Q: The target is a mannose-6-phosphate isomerase type II C-terminal domain-containing protein from an unclassified Candidatus Omnitrophota, possibly just one domain of it.

Target: MDEKTLNQETASFVERPWGNYFKLFQEPGVWVKRVQVKPGARLSLQKHLRRSEKWIIVAGQGIAVIGKKEIPVEPGMVIDVPLETVHRIGNTGKANLVFIEVACGDYLSENDIIRLQDDFERKSP

Starting binder: SDFERIVRRIAAAIRFLQSLPPSYDKKQVIQELIAALRAIGEQDPELGPEVQEQIDILEELLAQQ

The two are predicted to dock like this:
């Protein structure tokens, strides 16, 4: 099953090359996901046009890129990702990096991802 | 404000726990949600009562697992 099909908002659990996420719930204007990142992996450098995010780190160690800032992350931290801000999070530890992602916006869809750099060379939006 | 909306809803996420893949531990996910709520409450003490209400719900569920 390709990544585009899995992102049609019909599945709670989604596999990605860097790990996986589980959609804990969605309502108009809000998503909450549990995101798990494998050791040594990182998400694509990306931005969203129609949602902002907050990341609440609950396990593991990593580095978040928010705009031009690089922020070391550890459990207990809350990271803001404003609208249209280039961002990425990566796992620099030996255990899984786990965070709760909250997205707020008027169009909550994986189709709102604009990838700028991708370790896995995925070609779709 | 957005945090306030999230806090009020986190315990409701439980309805999706039955869809977790076998490699996930339901107790671990509940513990992670509790940890996230504590982090939110530390960053925004005004949400303390709402955070604690949701933690209480999750801890009761955790005890039933």
């Amino acid at each position: 099953m390709d990544e585009k099909t899995l992102n049609q908002e019909t599945a709670s659990f989604v596999e990605r090359p860097w790990g996986n996420y589980f959609k804990l719930f969605q309502e108009p204007g809000v998503w909450v996901k549990r995101v798990q990142v494998k050791p040594g992996a990182r998400l694509s450098l990306q931005k969203h046009l129609r949602r902002s995010e907050k990341w609440i780190i609950v396990a593991g160690q990593g580095i978040a890129v928010i705009g031009k800032k690089e922020i070391p992350v550890e459990p207990g931290m809350v990271i803001d990702v404003p609208l249209e801000t280039v961002h990425r999070i990566g796992n620099t530890g030996k255990a899984n990096l786990v965070f709760i992602e909250v997205a707020c916006g008027d169009y909550l869809s994986e189709n709102d991802i604009i990838r700028l750099q991708d370790d896995f060379e995925r070609k779709s939006p | 404000s957005d945090f306030e909306r999230i806090v009020r809803r986190i315990a409701a996420a439980i309805r999706f726990l039955q869809s977790l893949p076998p490699s996930y531990d339901k107790k671990q996910v509940i513990q992670e949600l509790i940890a996230a709520l504590r982090a939110i409450g530390e960053q925004d003490p005004e949400l303390g009562p709402e955070v604690q209400e949701q933690i209480d719900i999750l801890e009761e569920l955790l005890a039933q697992q």

How does this design sit?

A: Two binder helices lie across the target's strands. The first touches target L24, F25 and V102, the second target I56, V58, V78 and I100. Two salt bridges accompany this largely hydrophobic contact: binder R9 to target E27, and binder E32 to target R34. Every structure and binding effect here is a model's presumably reasonable guess, with nothing measured.

Q: The first candidate has F16Q and E32R. F16 rests on target L24 and F25, while E32 pairs with target R34 and touches V58. What happens?

A: Computed binding drops sharply, and the model cannot place the binder reliably. Losing an aromatic contact and putting a positive charge beside target R34 could both contribute.

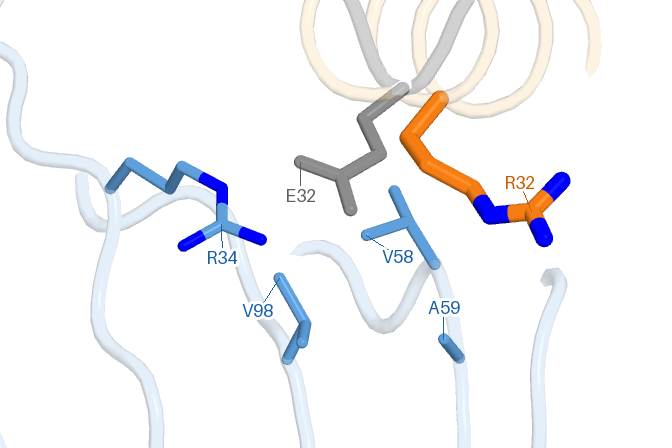
E32R overlaid on the earlier pose near target R34 and V58, with the old side chain gray, the new orange and target residues blue. Throughout, dashed lines are the polar contacts of just the one model drawn; the text follows the consensus of the predictions, so the two can differ.

Q: What about I10L, S19T, V29R and I40V? I10, V29 and I40 graze target F25, R34 and I56 respectively, and S19 has no steady contact.

A: The calculation favors them, and this becomes the working design. The pose shifts: V40 settles on target I56, L10 brushes target V32, I56, I100 and V102, and R29 lies against target R34 despite their like charges. T19 stays free. Better hydrophobic seating may explain the gain, but no substitution is isolated.

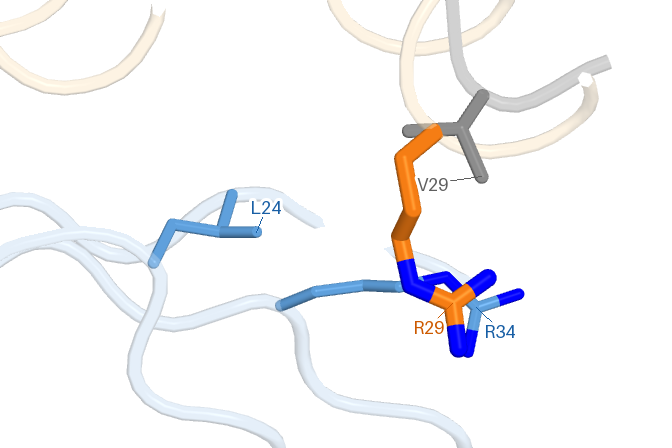
V29R with target L24 and R34.

Q: In that design, F16 barely reaches target L24, and L33 grazes target L24 and I100. How do F16L and L33I fare?

A: They are expected to hurt, so neither is kept. I33 sits against target I100, while L16 only skims target F25. The smaller side chain may cover that patch less well, though the contacts give no clear explanation.

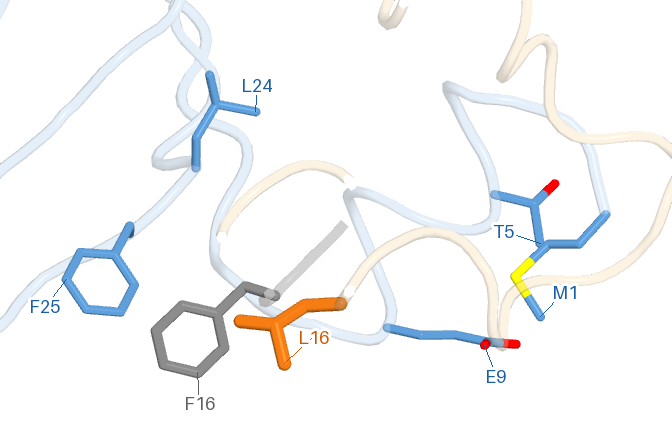
F16L with target L24 and F25.

Q: Consider D2E, I6D, F16Y and L33W. D2 touches target K54, I6 touches target K54 and V102, and F16 and L33 have those same light contacts.

A: This set is strongly disfavored, with no dependable pose. Aspartate would put a charge against hydrophobic target V102, and tryptophan may crowd the interface.

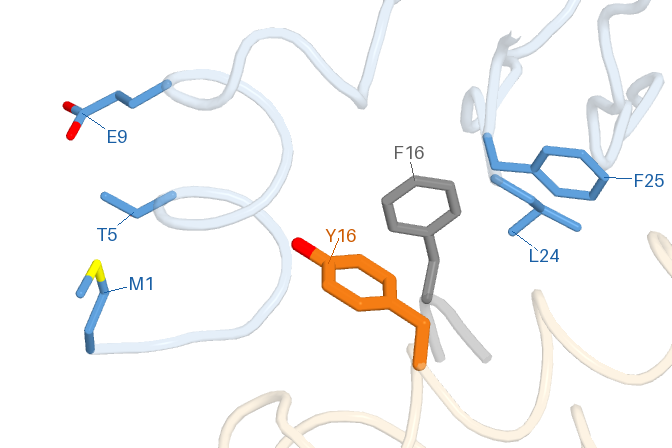
F16Y with target L24 and F25.

Q: And R9A with E42R? R9 now lies on target V30 and V102, and E42 has no steady partner.

A: Computed binding goes up, and both join the working design. A9 lightly touches target F25, V30, V32 and V102, R42 grazes target G76, and binder R5 gains contact with target C104. A small, uncharged residue may suit the hydrophobic patch under position 9, although R42 could share the credit.

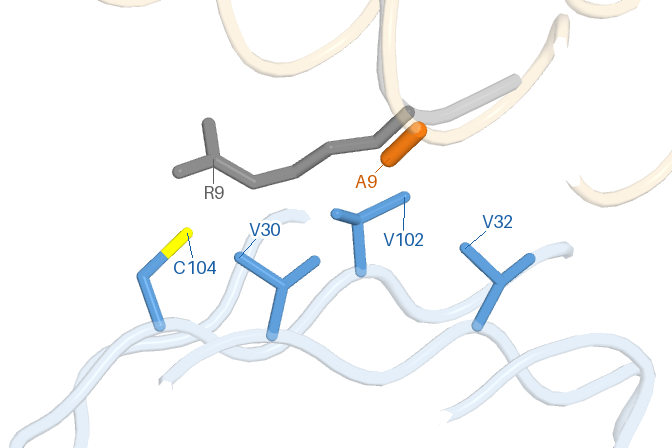
R9A with target V30, V32, V102 and C104.

Q: What comes of E32R with R42Q? E32 bridges to target R34 and touches V58, and R42 has its light contact with target G76.

A: The prediction is much worse. The pose shifts, R32 meets target V98 instead, Q42 has no steady contact, and binder A13 and F16 leave target L24. Replacing attraction to target R34 with repulsion is a plausible cause.

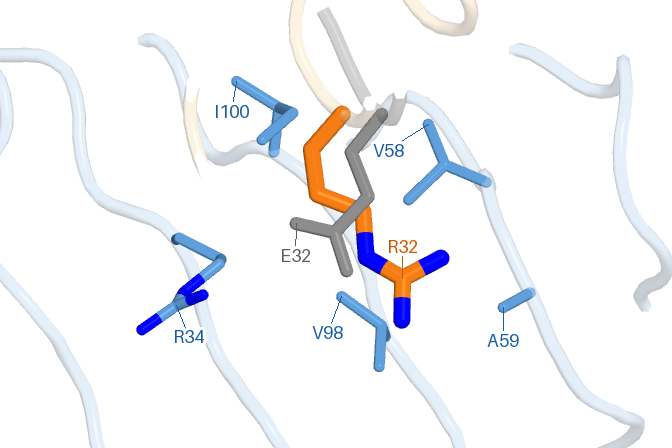
E32R with target R34, V58 and V98.

Q: Another candidate combines I6Y and A13H. I6 sits on target K54 and V102, and A13 on target L24 and V32.

A: The pair is expected to hurt badly. Y6 reaches target V32, I56, I100 and V102, while H13 keeps only target L24. Binder F16 and V40 lose their contacts with target L24 and I56, suggesting that the added bulk disturbs both helices' seating.

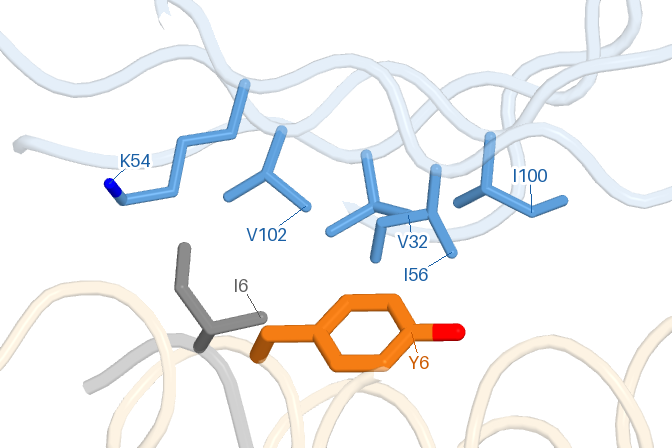
I6Y with target V32, K54, I56, I100 and V102.

Q: How about L17Y, A35S, A39I and V40L? L17 has no steady contact, while A35, A39 and V40 touch target V58, G76 and I56 respectively.

A: Computed binding goes down. Y17 gains target L24, I39 adds target I56 and L40 keeps it, but S35 barely reaches target V58. Polar serine may suit that valine poorly, or the larger residues may crowd target I56.

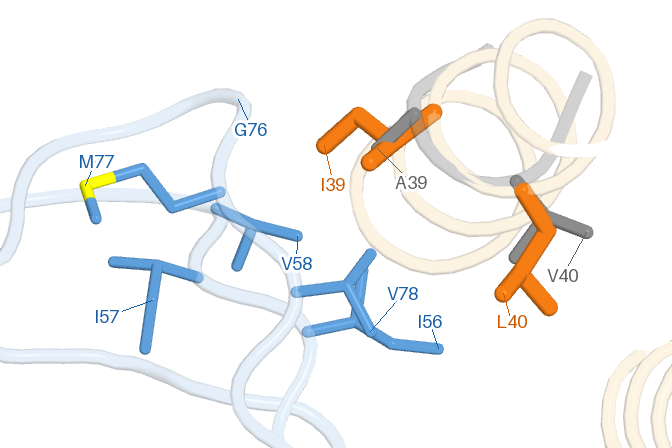
A39I and V40L with target I56, V58, G76 and V78.

Q: Take R5H, I6V, E32R and A36S. R5 hydrogen-bonds to the backbone of target G29 and touches C104. I6 contacts target K54 and V102, E32 target R34 and V58, and A36 target I56.

A: The calculation heavily disfavors them and finds no convincing placement. A hydrogen bond, a salt bridge and hydrophobic packing are all at risk together, so the cause cannot be singled out.

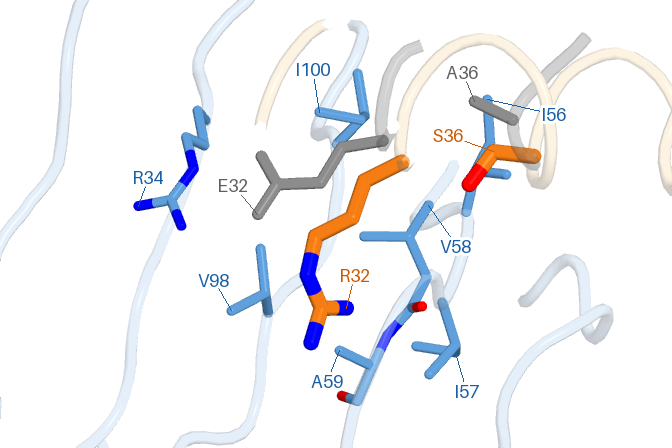
E32R and A36S overlaid on the earlier pose near target R34, I56 and V58.

Q: What do P22K and V40I do? P22, in the binder's loop, has no steady partner, and V40 rests on target I56.

A: They lower computed binding. K22 finds no partner, and I40 touches target I56 and V78, but binder R5 loses target C104 and binder A35 loses target V58. The extra carbon may nudge the helix, or the loop may miss proline's rigidity.

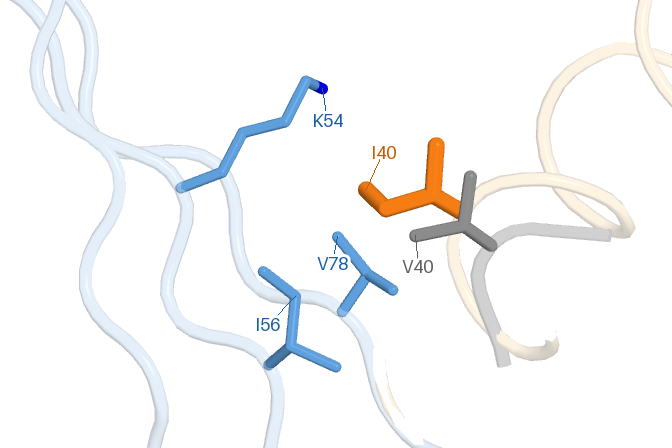
V40I with target K54, I56 and V78.

Q: Suppose the substitutions are R5I, E32L, A36M and Q43I. R5 contacts target G29 and C104, E32 target R34 and V58, A36 target I56, and Q43 target V78.

A: Computed binding falls steeply, leaving the pose uncertain. The added hydrophobicity apparently cannot replace the hydrogen bond and salt bridge, and methionine may be too large at 36.

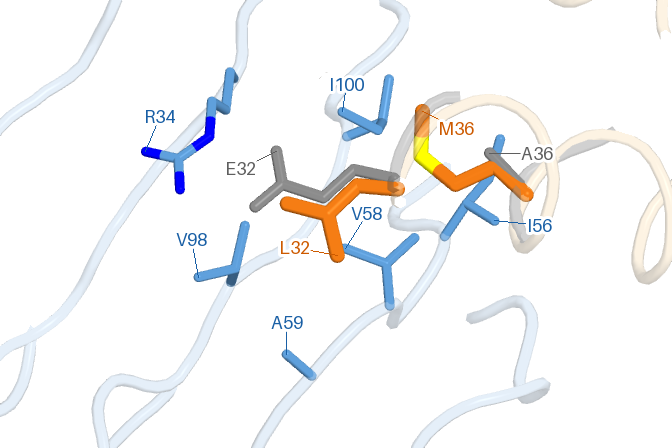
E32L and A36M overlaid on the earlier pose near target R34, I56 and V58.

Q: What if I6Y comes with A12V? I6 lies on target K54 and V102, and A12 on target F25.

A: That is strongly disfavored. Y6 hydrogen-bonds to target S52 and touches K54, V102 and C104, and V12 stays on target F25, yet binder A13 loses target L24. Both Y6 candidates lose a contact with target L24, hinting that the ring displaces the first helix.

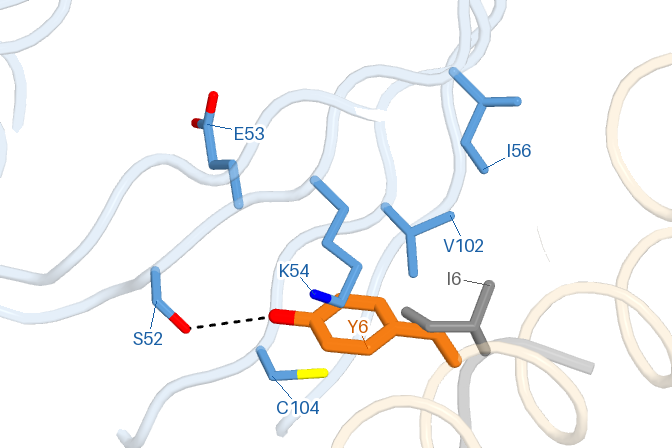
I6Y with target S52, K54, V102 and C104.

Q: How does the calculation treat F3Q and V40G? F3 leans on target K54, and V40 on target I56.

A: It predicts a large loss. Q3 has no steady contact, and G40 only brushes target V78. Both remove hydrophobic surface, and glycine may also loosen the helix.

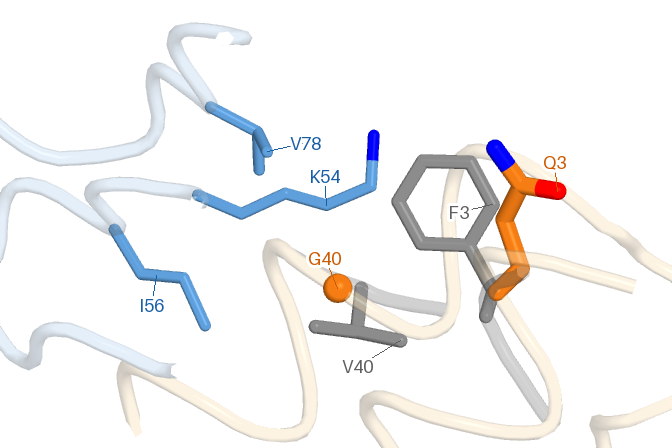
F3Q and V40G with target K54, I56 and V78.

Q: And A9E with A35S? A9 grazes target F25, V30, V32 and V102, and A35 touches target V58.

A: These are expected to hurt. E9 touches target V30 but comes close to target E27, where like charges probably repel. S35 stays on target V58, while binder A13 loses target V32 and binder F16 loses target L24.

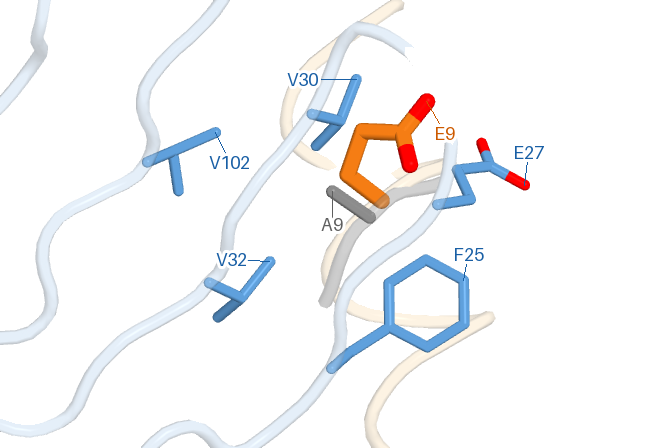
A9E with target F25, E27 and V30.

Q: What follows from F3N and A13R? F3 contacts target K54, and A13 target L24 and V32.

A: Computed binding goes far down. The pose shifts and N3 hardly touches target K54. R13 forms a salt bridge with target E9 and a hydrogen bond to target L24's backbone, but these evidently cannot offset the lost ring or the bulk at 13.

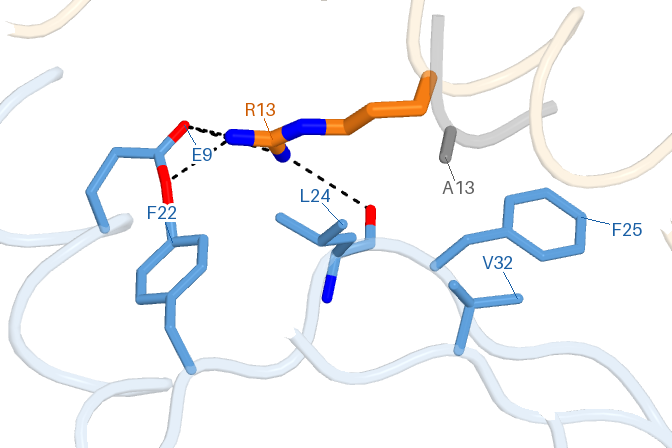
A13R with target E9, L24 and V32.

Q: Consider F16A, A39G, V40E and Q43D. F16 covers target F22 and L24, and the others touch target G76, I56 and V78 respectively.

A: They are heavily disfavored, and no reliable pose emerges. The set strips away packing and aims two acids at hydrophobic residues, either of which could be responsible.

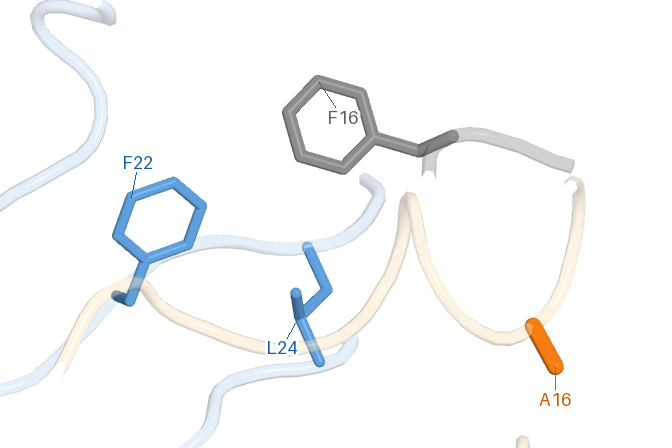
F16A overlaid on the earlier pose near target F22 and L24.

Q: What about D2E and A36E, where D2 touches target K54 and A36 target I56?

A: The expected harm is large, and the binder's placement is unresolved. D2E is chemically conservative, so a charge pressed against target I56 is the likelier culprit.

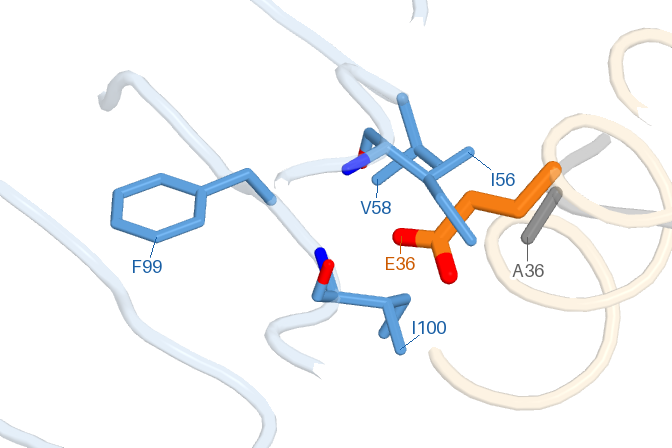
A36E overlaid on the earlier pose near target I56, V58 and I100.

Q: And A12G with A35I? A12 sits on target F25, and A35 on target V58.

A: Computed binding goes up, so both enter the working design. G12 only skims target F25, I35 rests on target V58, and binder R42 gains a hydrogen bond to target G76's backbone. Isoleucine probably covers the valine better, consistent with both S35 candidates doing worse, though G12 may contribute.

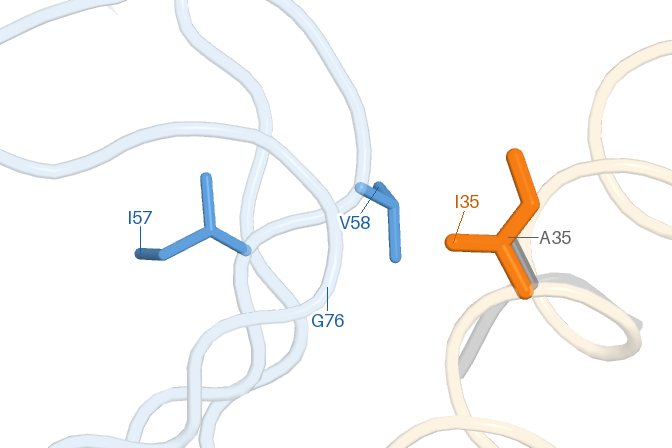
A35I with target I57, V58 and G76.

Q: Which design is best overall?

A: The one carrying R9A, I10L, A12G, S19T, V29R, A35I, I40V and E42R. Its predicted binding is far better than the start's, and its modelled interface is confident.

Final binder: SDFERIVRALAGAIRFLQTLPPSYDKKQRIQELIIALRAVGRQDPELGPEVQEQIDILEELLAQQ

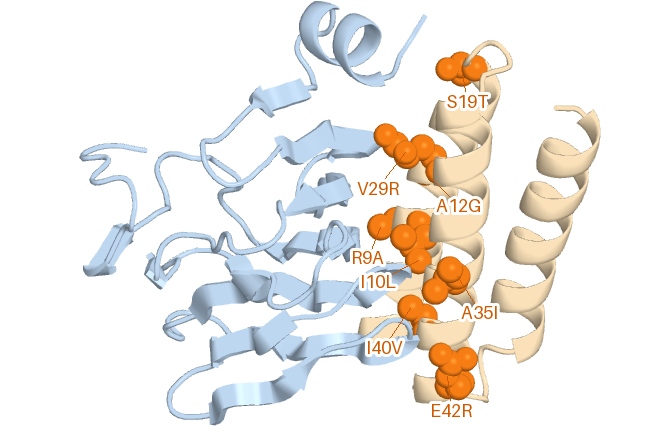
The final complex, with the target pale blue, the binder pale orange and side chains that differ from the start as orange spheres.

Q: What does this target want from a binder?

A: The predictions favor closely fitted hydrophobic side chains, though every candidate mixes substitutions, so individual preferences are inferred. On the first helix, that means F3 against target K54, I6 on target V102, F16 on target F22 and L24, and small residues at 9, 12 and 13. On the second, it means L33 on target I100, I35 on target V58, alanines at 36 and 39, and valine at 40.

They also favor keeping a few polar anchors: binder E32 paired with target R34, and binder R5 and R42 bonded to the backbone at target G29 and G76. In the final model, binder R29 also pairs with target E3.

The calculation disfavors candidates that remove the acid at 32, lose the rings at 3 or 16, add bulk at 6 or 13, or put acids at 6, 9, 36 or 40. New contacts appear to be worth little when they unseat the helices.